# Fitting an antibody to a charged helical surface

A helical surface that mixes acids, bases and hydrophobic side chains poses an awkward chemical problem. A binder has to cover the greasy parts without burying a charge unpartnered or setting it beside another of the same sign. Here that surface belongs to a DUF465 domain-containing protein from Alphaproteobacteria, and the binder is an antibody Fv. All structures and binding outcomes below are computed, not measured.

Target sequence: MTDERTQCLAHSRHYCADRLVEVKDEIARFQDESHALKAKLETAADEAALSLIRRRRRFLGRRLEELKAERAALATELEASTLQLSTPAKLPEATGVRQ

Starting antibody: VH: EVQLVQSGAEVKKPGESLRISCKGSGYSFIYYYVSWVRQMPGKGLEWMGRILPVNSDTNYSPSFQGHVTLSADKSISTAYLQWSSLKASDTAIYYCARRNPSPGEPRYSWGQGTLVTVSS VL: DIQMTQSPSSLSASVGDRVTITCRASQSVLMILNWYQQKPGKAPKLLIYAAIGLQSGVPSRFSGRLSGTDFTLTISSLQPEDFATYYCQQYINPPYTFGQGTKVEIK

Co-folded model of the target and the binder:
């Protein structure tokens, strides 16, 4: 995660766009898993199972906070890139030059 | 190699039910969204919805919400698009598609399309 | 929902012409926009991702640009194999809407 953010900041803008889409999909998956585990807490009778579910949900909570921070940072970078590509230098590198 | 292979063409009457399929191979099927796209004769592409097979997480375009159902069978790596009651306006080609993760090439894999004809 | 308005709906051009197709998003999509080519009877083929990224295997005559919520696909020198219909698609938030398409025909 941290390594991927560092690489994104060093790479071209279109790689950051791909990562943002991946992060959004990861967030959706982990939110769904956490929600499903919450439902299992309501029906589980075994204390060992409850402990594992709670531990997993805490892990997912930490991962979600990290991913949401990464999503925000990527969105900020892409907003800046969109503005930069749209500025008065009328013909930015629109030829699709890639890094 | 990622491949999406769709079921064959269908000819149906209004009011009939139908389920068409999209079988994925060459990747861990259950962890990637499968999207469905409609193309009516002579018309453009319309995004219908997506499903994540591992947990059946779905998103529908409002135009298709309540009209179609997306589902998946993880054991045979297959996603489904189904109608409980077809309309003539459902006549179209239906594609399944998957966004491949970076650095996967190509960035998207598409099924070959399934022609559905609904007529009296 | 994000609407994608594509223009023109069709155009006629000669081999060697520069062709420009535009697509406007109803709100910001943060460069998260695809361009596709579709030939009759075939599934769509990705040309450009992230508004400006050239898909591997796509000829360099294809390029993408943006200004705010306005996106363009340019074919610098049209070739016989480029006669097709072109679509933009935003993929930032579902529903992942397409533009209406632009049919490029031989003049």
């Amino acid at each position: 995660m941290t390594d991927e953010r560092t690489q994104c900041l060093a790479h071209s803008r279109h790689y950051c766009a791909d990562r943002l889409v991946e992060v959004k999909d990861e967030i959706a998956r982990f939110q769904d898993e956490s929600h499903a585990l919450k439902a299992k807490l309501e029906t589980a009778a075994d204390e060992a199972a409850l402990s594992l579910i709670r531990r997993r949900r805490r892990f997912l909570g930490r991962r979600l906070e990290e991913l949401k921070a990464e999503r925000a940072a990527l969105a900020t970078e892409l907003e800046a890139s969109t503005l930069q590509l749209s500025t008065p230098a009328k013909l930015p590198e629109a030829t699709g030059v890639r890094q | 190699e990622v491949q999406l292979v769709q079921s064959g063409a269908e000819v149906k009457k209004p009011g009939e039910s139908l389920r068409i399929s999209c079988k994925g191979s060459g990747y861990s099927f259950i962890y990637y969204y499968v999207s469905w796209v409609r193309q009516m004769p002579g018309k453009g592409l319309e995004w219908m919805g997506r499903i994540l097979p591992v947990n059946s997480d779905t998103n529908y375009s409002p135009s298709f919400q309540g009209h179609v159902t997306l589902s998946a069978d993880k054991s045979i790596s297959t996603a489904y698009l189904q109608w409980s009651s077809l309309k003539a306006s459902d006549t179209a080609i239906y594609y399944c598609a998957r966004r491949n993760p970076s650095p996967g090439e190509p960035r998207y894999s598409w099924g070959q399309g399934t022609l559905v004809t609904v007529s009296s | 929902d994000i609407q994608m308005t594509q223009s023109p709906s069709s155009l006629s051009a000669s081999v060697g012409d520069r062709v420009t197709i535009t697509c406007r998003a109803s709100q910001s999509v943060l460069m998260i926009l695809n361009w596709y080519q579709q030939k009759p009877g075939k599934a769509p083929k990705l040309l450009i991702y992230a508004a400006i990224g050239l898909q591997s295997g796509v000829p360099s005559r294809f390029s993408g640009r943006l200004s705010g919520t306005d996106f363009t696909l340019t074919i610098s020198s049209l070739q016989p194999e480029d006669f097709a219909t072109y679509y933009c698609q935003q993929y930032i938030n579902p529903p992942y809407t397409f533009g209406q398409g632009t049919k490029v025909e031989i003049k």

Numbering runs sequentially along each chain and follows no antibody scheme. Initially, the heavy chain faces the target's charged D18, D25, R29 and D32, while the light chain covers H14, A17, V21 and the stretch around L78 and L85. Each variant is built on the best design so far, the incumbent, and compared with it.

## Light-chain Y91G

With light-chain Y91G, predicted affinity falls. The CDR-L3 tyrosine rests against target V21, which glycine scarcely reaches. The pose shifts, and heavy-chain R99 gains a salt bridge to target E22, but the light chain loses packing on target L20, S81 and T82. The ring probably helps seat the antibody, and it stays.

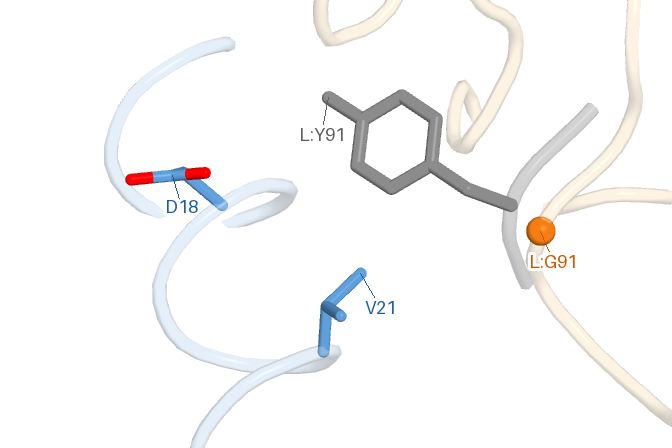
Light-chain Y91G near target D18 and V21, with the old side chain gray, the new one orange and target residues blue. Only one of the repeated predictions is pictured each time, with dashes for its possible hydrogen bonds; the text counts only contacts that most of the models share.

## Heavy-chain D57N

The heavy-chain D57N variant is predicted to bind more tightly. This CDR-H2 aspartate sits close to another negative charge, target D32. Asparagine is similar in size but neutral, and in a shifted pose it packs against D32 and hydrogen-bonds to it. Relief of repulsion is the likely benefit. This becomes the incumbent.

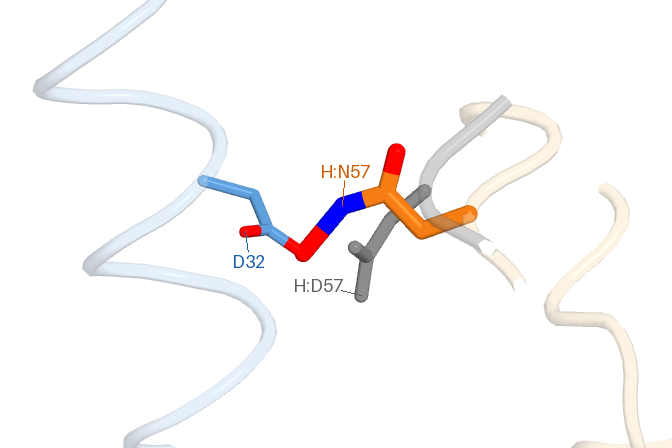
Heavy-chain D57N beside target D32.

## Heavy-chain R99W

Heavy-chain R99W ranks far worse. In CDR-H3, arginine lies against target V21; tryptophan touches both V21 and E22, but the pose moves and heavy-chain N57 loses its hydrogen bond to target D32. A bulky neutral ring seems poorly suited to a spot flanked by acids. Arginine is kept.

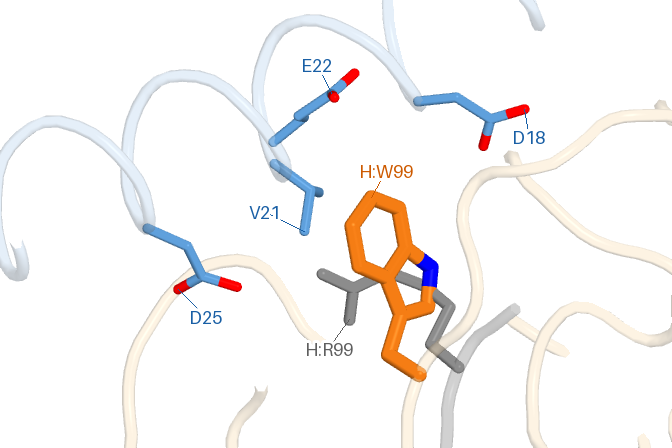
Heavy-chain R99W among target D18, V21, E22 and D25.

## Heavy-chain P101W with light-chain I52V

Together, heavy-chain P101W and light-chain I52V reduce predicted binding. The CDR-H3 proline only grazes target E22, whereas tryptophan packs on V21 and E22. In CDR-L2, shortening isoleucine to valine gives up a faint contact with target L85. Either replacement could be responsible, and neither is retained.

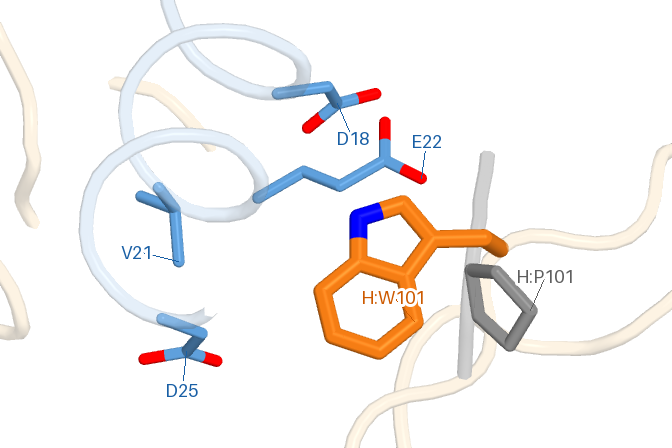
Heavy-chain P101W with target D18, V21, E22 and D25.

## Light-chain M31I/Y96R

Predicted affinity rises with light-chain M31I/Y96R. In CDR-L1, methionine contacts target R13, L78 and L85, while the branched isoleucine settles against A17, L78 and T82. In CDR-L3, a tyrosine that hardly reaches target D25 becomes an arginine that forms a salt bridge with it.

Elsewhere, heavy-chain N57 leaves target D32 for R29, heavy-chain Y33 gains a hydrogen bond to R29, and light-chain I52 packs on target L85. Both hydrophobic fit and charge pairing may help, but their shares cannot be separated. The pair is carried forward.

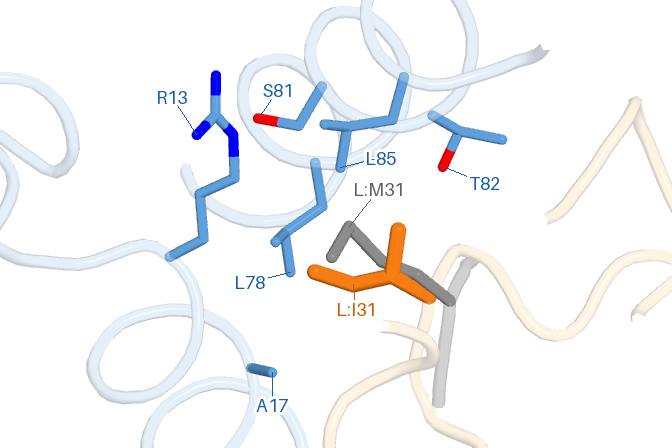
Light-chain M31I amid target R13, A17, L78, S81, T82 and L85.

## Light-chain L30N

Light-chain L30N is expected to be a much weaker binder. The CDR-L1 leucine lies against target L78 and E79, and with asparagine there is no reliable pose to inspect. A polar amide plausibly makes a poor cover for that hydrophobic leucine. The incumbent stands.

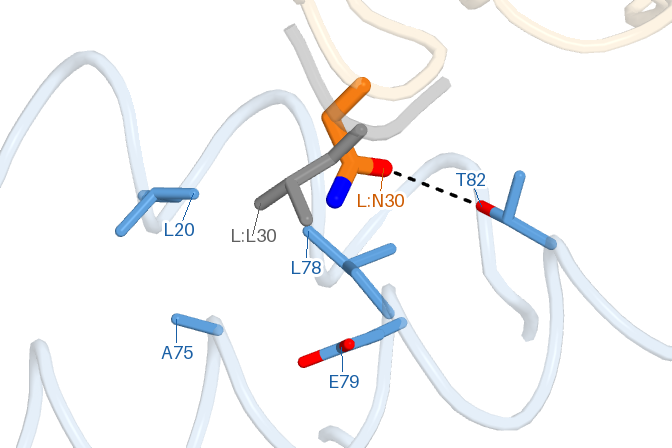
The light-chain L30N site with target L20, A75, L78, E79 and T82.

## Light-chain I52M/P94G

For light-chain I52M/P94G, predicted affinity drops sharply. Methionine packs on target L85 just as isoleucine does, and neither proline nor glycine at CDR-L3 position 94 holds a steady target contact. The contacts leave the loss unexplained. Glycine might loosen the loop, but its effect is not isolated, and both replacements are dropped.

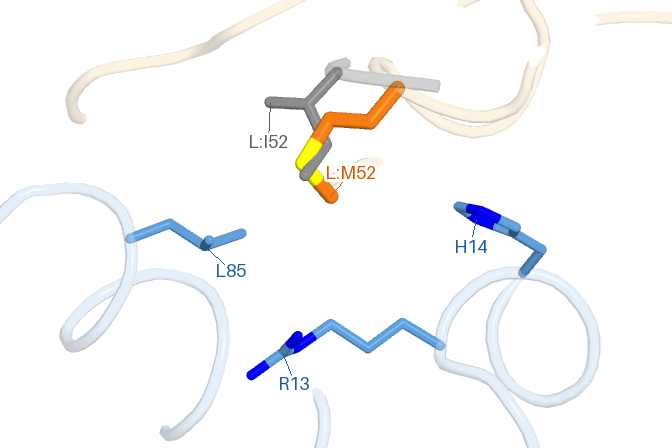
Light-chain I52M near target R13, H14 and L85.

## Light-chain Y49H

Light-chain Y49H leaves predicted binding essentially unchanged. The framework tyrosine packs on target H14; histidine does too, and adds a hydrogen bond to target D18. Heavy-chain R99 also pairs with target E22, but light-chain I31 and I92 lose their packing on target A17 and K24, respectively. Gains and losses may cancel, and tyrosine remains.

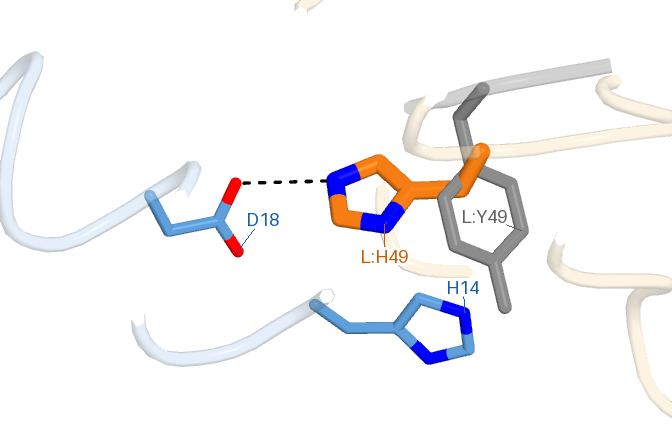
Light-chain Y49H beside target H14 and D18.

## Heavy-chain R50N

The heavy-chain R50N variant is predicted to bind more weakly. Arginine reaches from CDR-H2 to form a salt bridge with target D25, while the shorter, neutral asparagine finds no lasting contact. Heavy-chain Y33 and L52 also let go of target R29, suggesting that the bridge steadies its neighbors. Arginine stays.

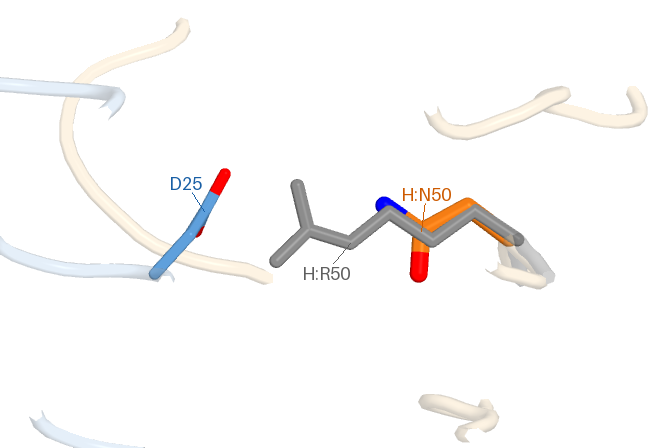
Heavy-chain R50N opposite target D25.

## Light-chain Y49L

Light-chain Y49L ranks worse and is set aside. Leucine still touches target H14, but heavy-chain Y33 loses its hydrogen bond to target R29 and light-chain I92 leaves target K24. Since histidine is tolerated here, a flat ring may suit H14 better than a branched aliphatic group.

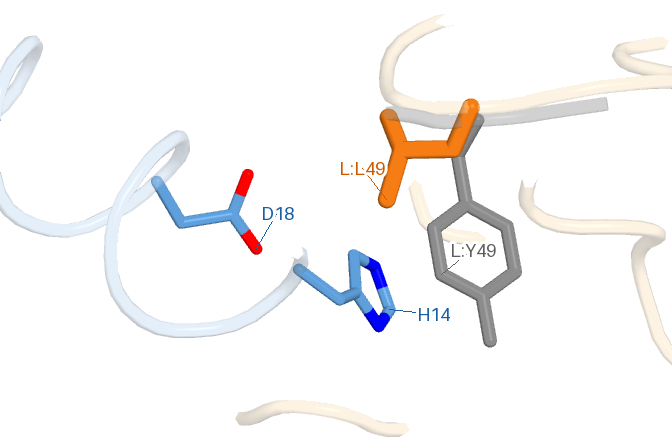
Light-chain Y49L with target H14 and D18.

## Heavy-chain Y33H

Predicted binding is reduced by heavy-chain Y33H. This CDR-H1 tyrosine packs against target D25 and hydrogen-bonds to R29. Histidine maintains neither interaction, presumably for lack of reach, and packing on target R29, A17 and H14 is lost elsewhere. The incumbent keeps its tyrosine.

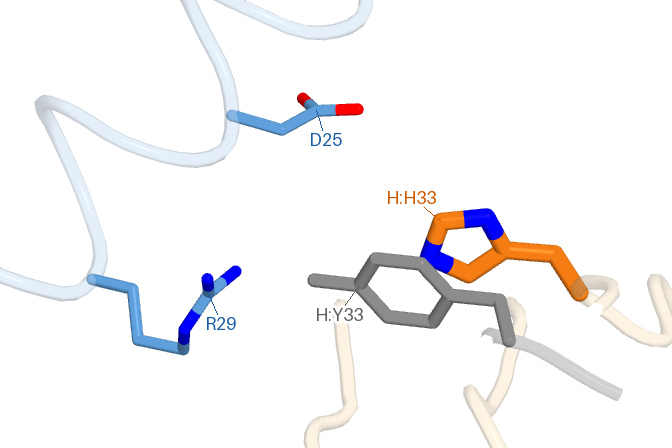
Heavy-chain Y33H near target D25 and R29.

## Heavy-chain L52F with light-chain L30D

Combining heavy-chain L52F with light-chain L30D lowers predicted affinity greatly. The heavy-chain leucine, in CDR-H2, packs on target R29, and the light-chain one on L78 and E79. The variant yields no trustworthy pose. An aspartate near E79 is suspect, given the L30N result, but phenylalanine could also contribute. Both leucines are retained.

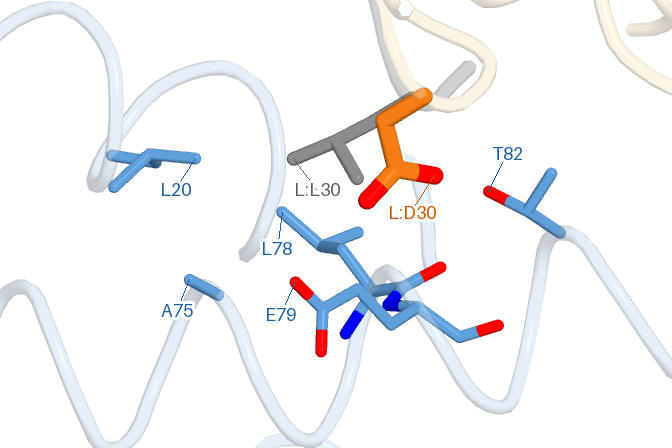
Light-chain L30D, laid onto the earlier design's pose, with target L20, A75, L78, E79 and T82.

## Heavy-chain L52S

Heavy-chain L52S is expected to be a weaker binder. Serine still contacts target R29, although light-chain I92 loses its packing on target K24. Leucine probably offers more nonpolar surface to the arginine's long side chain, so a surviving contact need not be an equivalent one. The replacement is discarded.

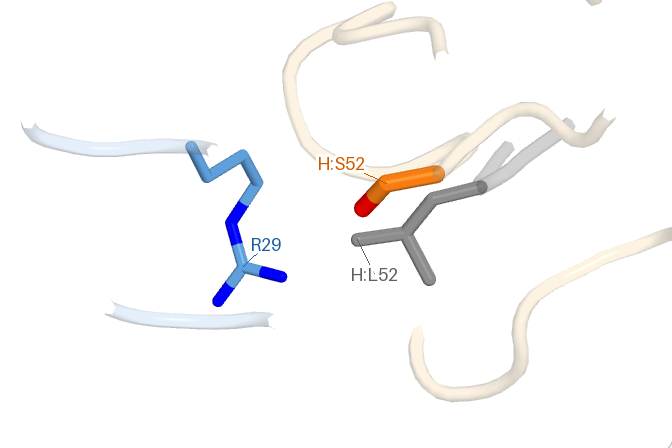
Heavy-chain L52S against target R29.

## Light-chain I92L/N93Q

Light-chain I92L/N93Q ranks about the same. Both CDR-L3 positions face target K24. Leucine preserves isoleucine's packing, while glutamine gives up asparagine's hydrogen bond and only brushes the lysine. That bond appears dispensable, at least in this pairing. The incumbent is unchanged.

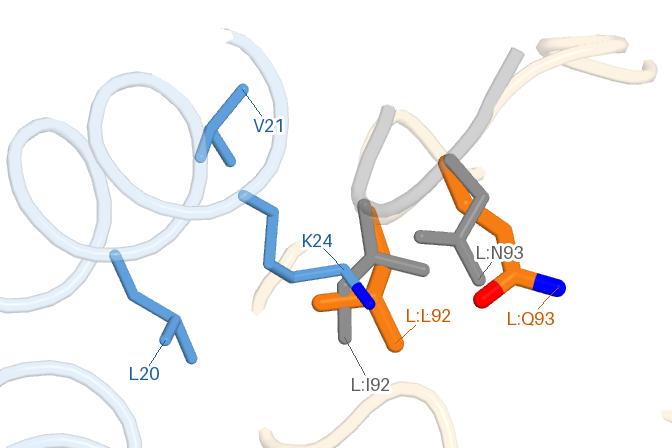
Light-chain I92L/N93Q near target L20, V21 and K24.

## Light-chain Y49W

With light-chain Y49W, the antibody is predicted to bind more weakly. Tryptophan packs on target H14 as tyrosine does, so the contacts offer no clear explanation. Alongside the histidine and leucine results, this suggests a preference for a single aromatic ring. Tyrosine is kept.

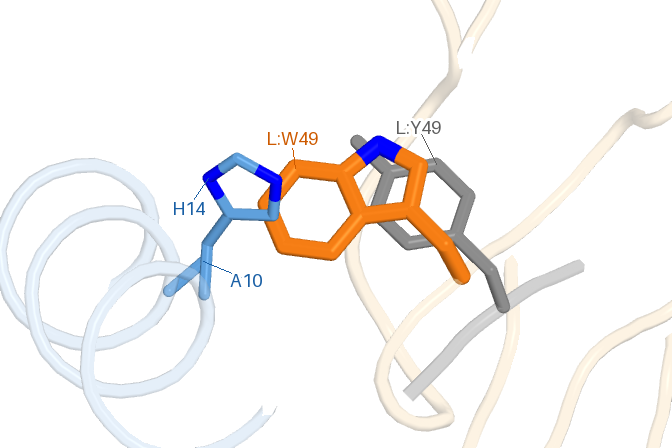
Light-chain Y49W beside target A10 and H14.

## Heavy-chain N57F

Heavy-chain N57F makes no appreciable difference to predicted affinity. Asparagine packs on target R29, and phenylalanine spreads across A28, R29 and D32, but heavy-chain Y33 loses its hydrogen bond to R29. Avoiding a negative charge here seems to matter more than the choice of neutral side chain. Asparagine stays.

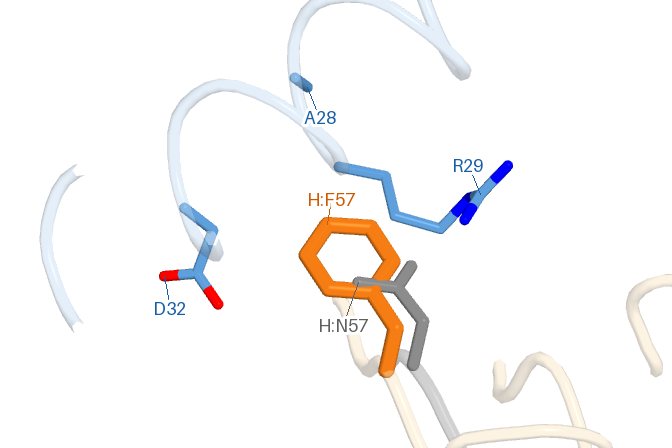
Heavy-chain N57F with target A28, R29 and D32.

## Light-chain G53N

Predicted binding is improved by light-chain G53N. The CDR-L2 glycine has no steady target contact, and asparagine only skims target H14. So faint a contact hardly explains the gain, though replacing glycine might stiffen the loop. The replacement is carried forward.

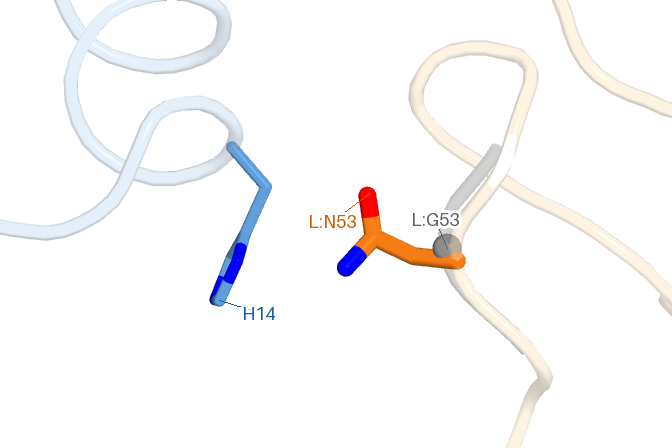
Light-chain G53N near target H14.

## The resulting design

The best design combines heavy-chain D57N with light-chain M31I/G53N/Y96R. It ranks far better than the starting antibody, and its interface is predicted with confidence.

Final antibody: VH: EVQLVQSGAEVKKPGESLRISCKGSGYSFIYYYVSWVRQMPGKGLEWMGRILPVNSNTNYSPSFQGHVTLSADKSISTAYLQWSSLKASDTAIYYCARRNPSPGEPRYSWGQGTLVTVSS VL: DIQMTQSPSSLSASVGDRVTITCRASQSVLIILNWYQQKPGKAPKLLIYAAINLQSGVPSRFSGRLSGTDFTLTISSLQPEDFATYYCQQYINPPRTFGQGTKVEIK

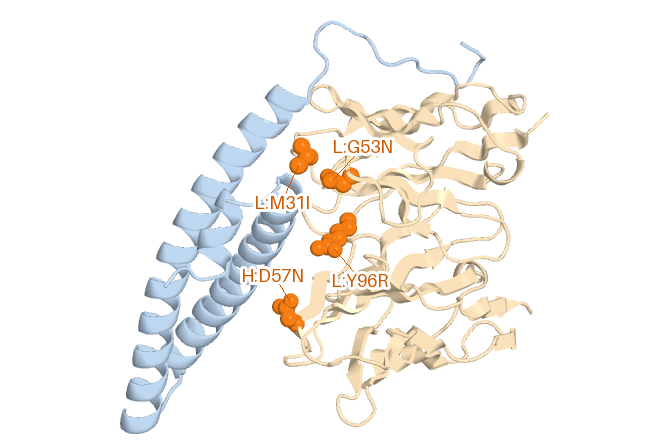
The whole final complex, with the target pale blue, the antibody pale orange and side chains that differ from the start as orange spheres.

## What this target wants

Along the charged face, the predictions favor long, positive side chains: heavy-chain R50 at target D25, and heavy-chain R99 and R107 at target D18. Light-chain R96 arrives in a favorable pair, although its bridge to D25 is not evident in the final model. Around target R29, the preference is for heavy-chain Y33 as a hydrogen-bond partner, leucine at heavy-chain 52 and a neutral residue at heavy-chain 57.

On the more hydrophobic side, the models favor aliphatic cover, with light-chain L30 and I31 against target L78. Light-chain I32 covers target A17 and V21, and light-chain I52 and L66 meet target L85. Single aromatic rings suit light-chain 91 against target V21 and light-chain 49 against target H14, where asparagine is also preferred to glycine at nearby light-chain 53.

The predictions argue against an acid near target D32, a polar residue at light-chain 30, and shortening the side chains that reach target D25, R29 and V21. Bulk alone is no remedy: tryptophan at heavy-chain 99 or light-chain 49 touches the target yet lowers predicted affinity.